The target is the PTS system sorbose subfamily IIB component from the Terrabacteria group.

Target sequence: MDKIGHVRIDDRLIHGQIVASWISVLGCNTIVVADDKAAGDPLQSMLLEMAVPPGIKLKILKVADAAAWLNSPEAERPRTLVVLRDVVSALALVDQGVELDEINVGNVSANPKKTKYSKSVWLDEQDIENFRSLRDKGIYLEVRVVPSEKGTDLFSMVK

Starting nanobody, numbered sequentially along the chain: QVQLQESGGGLVQAGGSLRLSCAASERTLSIIVMGWFRQGPGKEREFAAAIRYDGSSTYYADSVKGRFTISRDNDKNTVYLQMNSLKPDDTAVYYCAALEDLADYSSDPEEYFPYWGQGTQVTVSS

This is the structural model for those sequences.
């Protein structure tokens, strides 16, 4: 199967200016938001639709349904941007049989109970264990907010 | 800064109708979504209905679909919630909320909306 164009963790799901820059650089025509909460929330779904540039297909799916679609003949994988709310959703996607070489760690919002590792990435111990599980499966975790940034290995920061 | 003013709440018998209004103080062009939330006795505040500023899309919670209609008056910066076939379970304080451009869309719906009215009480008697 062709590789997915880009897979990104962003707990804001779609932040319009950031997503627009990624779509433009990657040449994506489809965004898949793989998130159980968003898939069940008509208001959140409407708000996500507003953040997507004209001409881009948006699919808001539960993680299991997103995995099924991504593995189907209908998926144009190289032109698909997959967005995940958190590392738990990323693990769930991989557990459903979606093969990934790398995941962009785009944003994990500030929280008083989490440690700051970059301007955009705050993690607790459970987050780090979950990211380590992904790395142990051979997946590269790259911290990068926008395409113009130099990407950084998450595990160069958390040591 | 956008200020929101609800009106039209009150007492109504089950099966009756009410129309709520929410007037925005300014900047209808900067507001991209207006909506209604409600909080019943002892319940958490929940989404009821929303409309895009240009009227192109409306969205409803399952609990109100077919009974409530949200609409917008472009000339008056006003959003309406027509509530028909009211039930005692619709008893709540109804809040108008507004979203301006460039909001963060990642969190719970209430966290998306920076602007809220003070609320108007709707009471549905059996």

All structures and binding outcomes here are computed predictions, not measurements.

## Round 1

The binder mutations are Ser107 to Thr, Glu110 to Met and Tyr112 to Asn, all in CDR3, and the predicted result is, in short, far better. The starting design has no reliable placement, whereas this one settles with Thr107 against target Arg12 and Asn112 against target Leu47. Met110 makes no lasting contact. No mutation can be credited alone, and all three carry forward as the current lead.

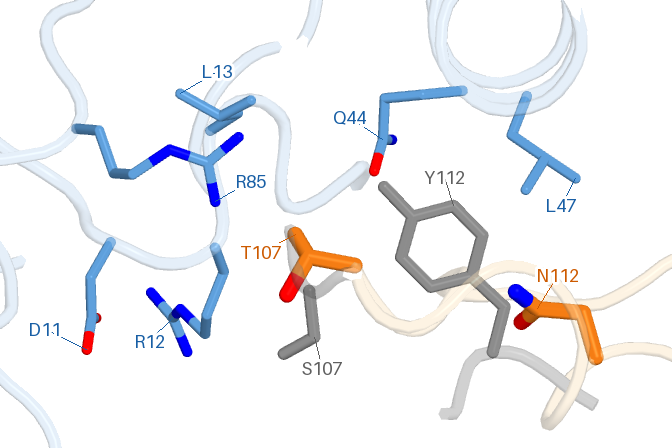
Ser107 to Thr and Tyr112 to Asn near target Arg12 and Leu47, with old side chains gray, new ones orange and target residues blue. In every panel, a dashed line is a polar contact in that particular model; the description keeps to bonds found in a majority of the models.

## Round 2

Tyr59 to Val, Asp104 to Tyr and Pro109 to Phe: predicted binding deteriorates sharply versus the current lead. In CDR2, Val59 keeps contact with target Met46 but cannot make tyrosine's hydrogen bond to target Glu49. In CDR3, Tyr104 trades hydrogen bonds with target His15 and the Gly16 backbone for contact with target Arg12, while Phe109 loses target Leu47. The missing polar bonds may explain part of the drop.

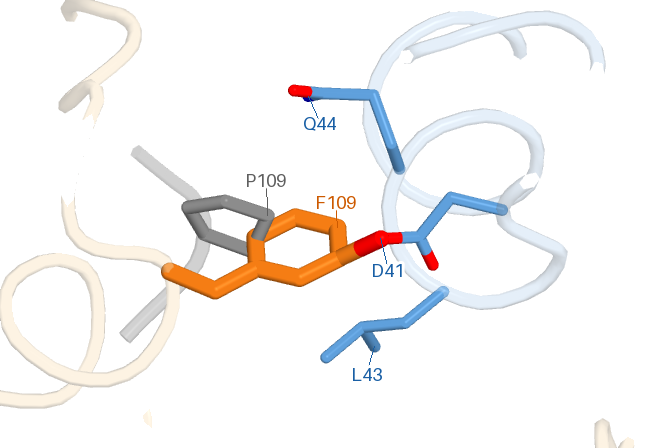
Pro109 to Phe near target Leu43 and Gln44, with the old binder laid onto the new pose.

## Round 3

Ile32 to Leu, Leu99 to Ile and Ser106 to Ile render the binder less sticky in the prediction. Leu32 in CDR1 still meets target Met50, Ile99 only grazes target Leu47, and Ile106 loses serine's faint contact there. The cost may be indirect: binder Asp104 loses its hydrogen bonds, and binder Tyr105 leaves target Met50.

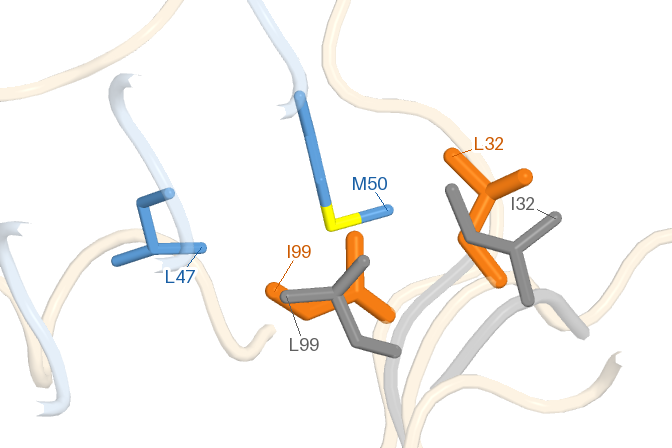
Ile32 to Leu and Leu99 to Ile beside target Leu47 and Met50.

## Round 4

All told, the variant with Val33 to Ile, Tyr105 to Ile and Pro109 to Met is predicted to bind far more weakly. In the current lead, these positions cover the target helix at Leu43, Gln44, Met46, Leu47 and Met50. The replacements are hydrophobic but differently shaped, and the variant cannot be placed reliably, so contacts cannot identify the cause.

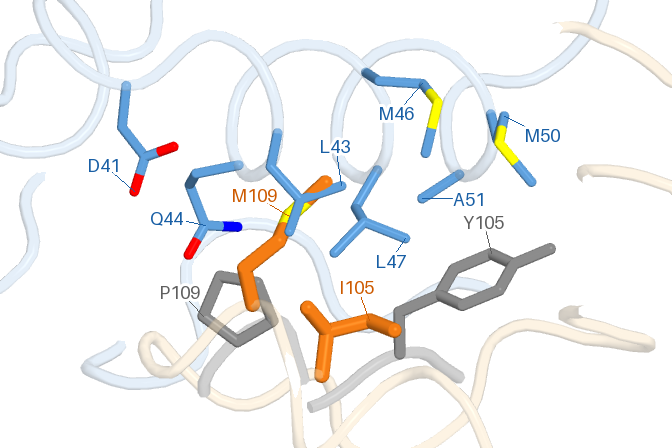
Pro109 to Met and Tyr105 to Ile laid onto the earlier pose, near target Leu43, Leu47 and Met50.

## Round 5

For Arg52 to Tyr, Tyr105 to Ile and Thr107 to His, the computed binding outlook is strongly negative. The binder shifts. Tyr52 rests on target Met50, which arginine only brushed, and Ile105 exchanges that methionine for target Leu48. The bulkier His107 gives up target Arg12 for glancing contacts, and binder Asp104 loses its bond to target Gly16, suggesting that CDR3 sits less well.

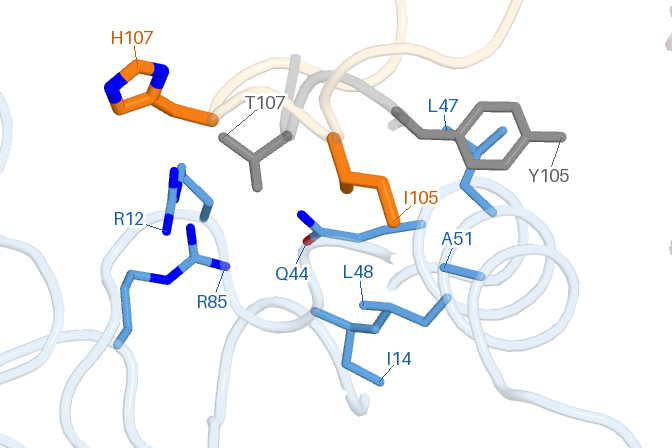
Tyr105 to Ile and Thr107 to His among target Arg12, Leu47, Leu48 and Arg85.

## Round 6

When Ile32 to Leu, Leu99 to Ile and Tyr105 to Asp enter the current lead, predicted binding is greatly weakened. The original residues lie at target Leu47 and Met50, but the variant finds no dependable pose. Replacing an aromatic ring with a charge could leave that greasy patch uncovered, although the other two mutations also feature in round 3's loss.

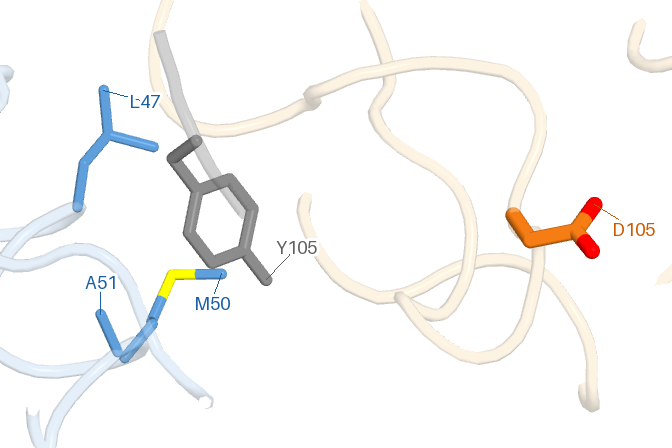
Tyr105 to Asp laid onto the earlier pose, beside target Leu47, Met50 and Ala51.

## Round 7

The prediction for Met34 to Asp, Tyr105 to Thr and Thr107 to Asp sums up as far worse. No convincing pose remains. Thr105 offers less surface than the ring that covered target Leu47 and Met50, and an acid at 107, where threonine met target Arg12, brings no rescue. Binder Met34 has no stable target contact, so a charge there might instead disturb the fold.

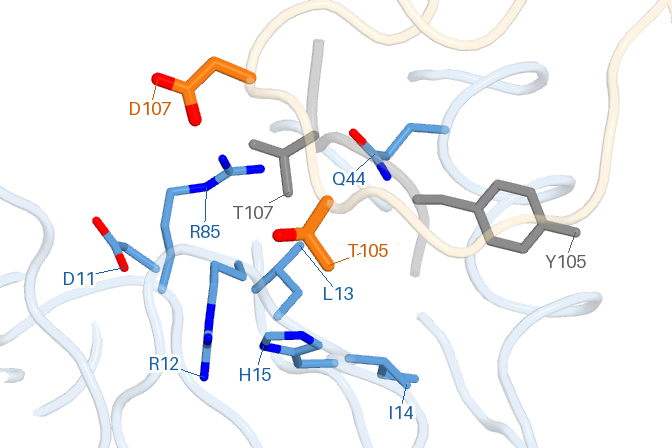
Tyr105 to Thr and Thr107 to Asp laid onto the earlier pose, near target Asp11, Arg12 and Gln44.

## Round 8

Ala50 to Val, Tyr59 to Lys and Pro109 to Leu: modelled binding declines versus the current lead. Val50 packs against target Leu43 and Met46, where alanine only skimmed the latter. However, Lys59 loses target Glu49 despite its complementary charge, and Leu109 loses target Leu47. These losses, with looser contact at binder Asp104, may outweigh the added packing.

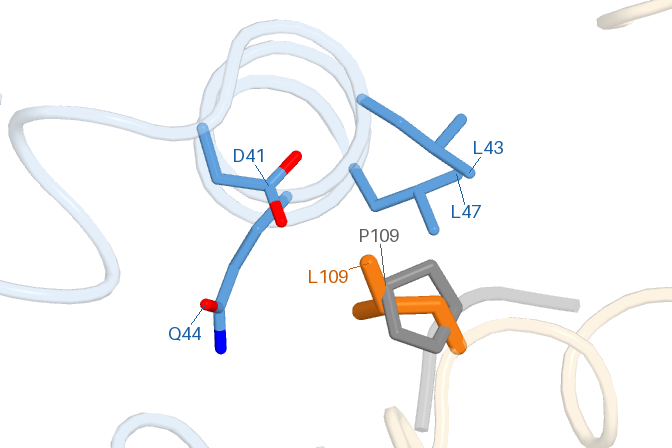
Pro109 to Leu beside target Leu43, Gln44 and Leu47.

## Round 9

Asp54 to Ser, Tyr105 to Asp and Ser106 to Ile make the binder stickier in the model. Position 54 has no steady contact either way. Asp105 vacates target Leu47 and Met50 and only brushes target Arg12. Where serine hardly reached the target, Ile106 lies against target Leu47 and Leu48 and hydrogen bonds through its backbone to target Gln44. Binder Leu102 gains target Met50 and Ala51, although binder Asp104 loses its hydrogen bonds.

Ile106 and Asp105 appear separately in the losses of rounds 3 and 6. Plausibly they cooperate, with removal of the ring letting aliphatic side chains cover the helix, but no variant isolates this. All three mutations carry forward into the current lead.

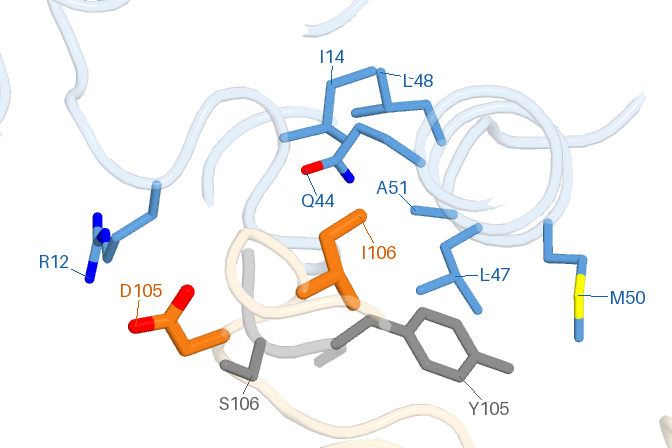
Ser106 to Ile and Tyr105 to Asp near target Arg12, Gln44, Leu47 and Leu48.

## Round 10

Overall, the variant with Ser54 to Asp, Asp104 to Tyr and Ile106 to Thr is expected to bind much more weakly. Position 54 stays out of contact. Tyr104 moves from target His15 to Leu47, while the more polar Thr106 abandons the helix to bond with the target Arg12 backbone. Lost leucine packing probably hurts, as may the broken salt bridge between binder Arg52 and target Glu49.

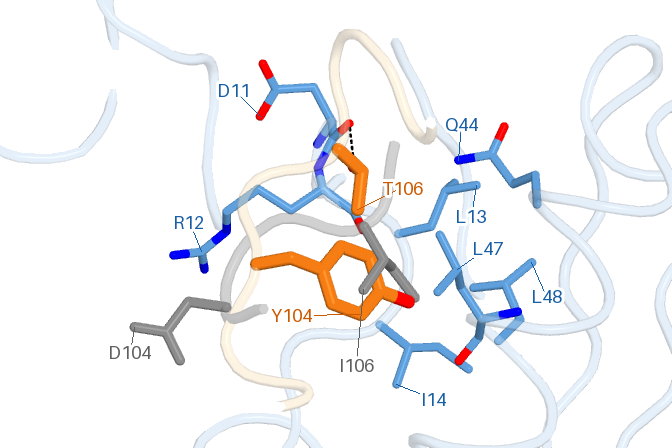
Ile106 to Thr and Asp104 to Tyr among target Arg12, Gln44, Leu47 and Leu48.

## Round 11

With Tyr59 to Trp, Asp105 to Glu and Thr107 to Asn, the predicted outlook is very unfavorable. Trp59 preserves the hydrogen bond to target Glu49, and Glu105 touches target Arg12 more fully. Asn107 swaps packing at target Arg12 and Leu13 for hydrogen bonds to target Asp11 and Arg85. Yet binder Ala50 and Arg52 lose target Met46, and the salt bridge breaks, perhaps because the larger ring crowds CDR2.

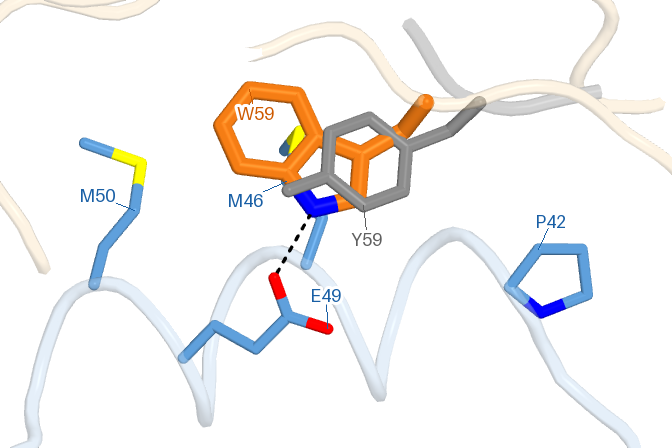
Tyr59 to Trp beside target Met46, Glu49 and Met50.

## Round 12

Introducing Tyr59 to His, Asp104 to Asn and Phe113 to Trp greatly weakens predicted binding. The original residues hold separate parts of the target: Met46 and Glu49, His15, and Leu43, respectively. The variant has no trustworthy placement, leaving the cause unresolved.

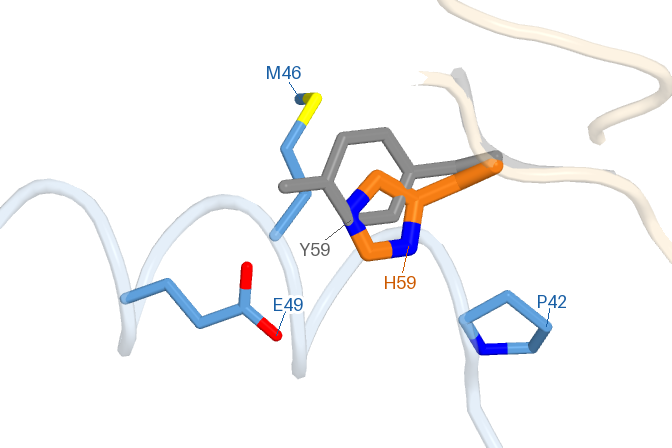
Tyr59 to His laid onto the earlier pose, near target Pro42, Met46 and Glu49.

## Round 13

For Ala50 to Val, Tyr59 to Glu and Ile106 to Phe, the prediction in a word is worse. Val50 adds target Leu43, and Phe106 keeps isoleucine's contacts while reaching target Arg12, Ile14 and Ala51. Against that, Glu59 loses target Glu49, possibly through charge repulsion. Binder Thr107 and Pro109 also shed packing, so the larger ring may gain at its neighbors' expense.

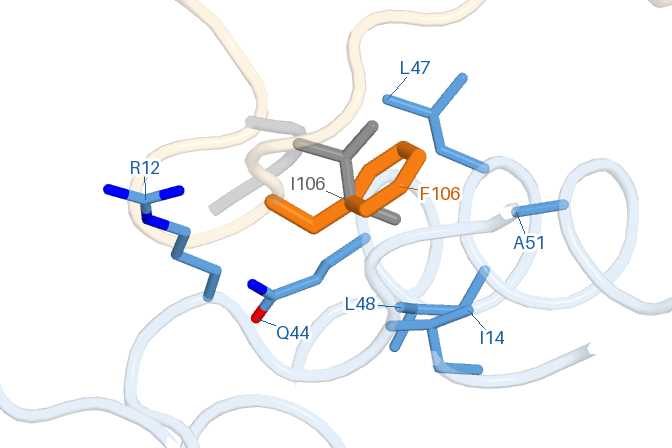
Ile106 to Phe among target Ile14, Leu47, Leu48 and Ala51.

## Round 14

Val33 to Ile, Tyr59 to Arg and Asp104 to Leu: computed binding falls below the current lead's. Ile33 retains target Met46 and Met50. Arg59 forms a salt bridge with target Glu49, but binder Arg52 loses its own, suggesting an exchange with little benefit. Leu104 only grazes target His15, which aspartate rested against.

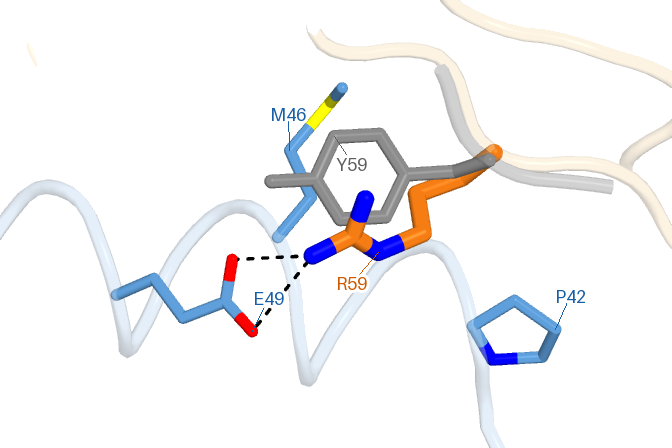
Tyr59 to Arg beside target Pro42, Met46 and Glu49.

## Round 15

Ile32 to Leu, Val33 to Ser and Tyr59 to Phe leave the modelled binder far less sticky. Leu32 loses target Met50, and the small, polar Ser33 loses target Met46. Phe59 keeps the ring's packing but lacks the hydroxyl that bonds to target Glu49, and binder Arg52 loses its salt bridge too. Both thinner methionine coverage and weaker polar anchoring probably contribute.

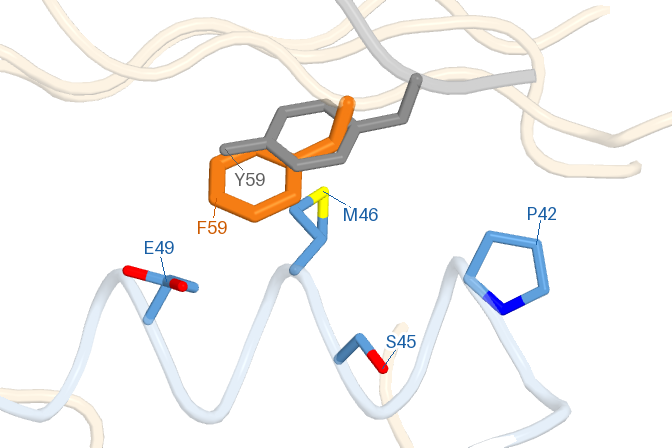
Tyr59 to Phe beside target Met46 and Glu49.

## What the predictions favor

The best design comes from round 9 and is predicted to bind far better than the start, with a confident interface. It carries Asp54 to Ser, Tyr105 to Asp, Ser106 to Ile, Thr at 107 in place of Ser, Glu110 to Met and Tyr112 to Asn.

Final sequence: QVQLQESGGGLVQAGGSLRLSCAASERTLSIIVMGWFRQGPGKEREFAAAIRYSGSSTYYADSVKGRFTISRDNDKNTVYLQMNSLKPDDTAVYYCAALEDLADDITDPMENFPYWGQGTQVTVSS

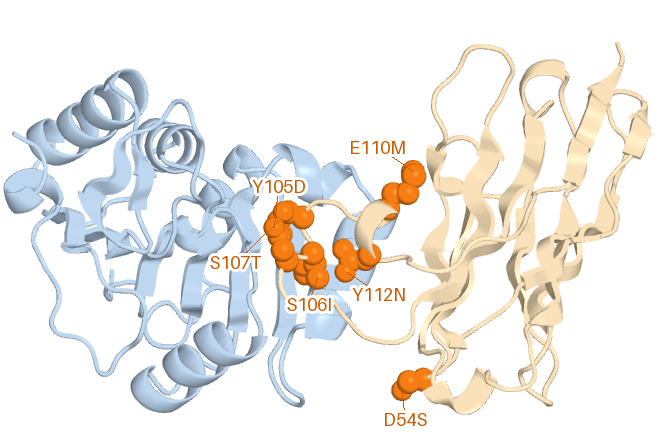
The final complex, with the target pale blue, the binder pale orange and side chains that differ from the start as orange spheres.

The predictions favor closely fitted, mostly hydrophobic coverage of the target helix. Binder Phe37, Phe47, Pro109 and Phe113 surround target Leu43. Binder Ile32, Val33 and Ala50 cover the target's Met46 and Met50, while binder Leu102, Ile106, Pro109 and Asn112 meet target Leu47. Isoleucine at 106 is favored alongside Asp105.

Around that core, the preferred polar groups are binder Arg52 and the Tyr59 hydroxyl at target Glu49, with the compact binder Asp104 at target His15 and binder Thr107 at target Arg12 and Leu13.

Every variant replacing binder Tyr59, Asp104, Thr107 or Pro109 fares worse, though always alongside other mutations. The predictions argue against removing the ring at 105 without other cover for the helix, and against adding bulk or hydrogen bonds at the cost of existing packing or the bonds to target Glu49.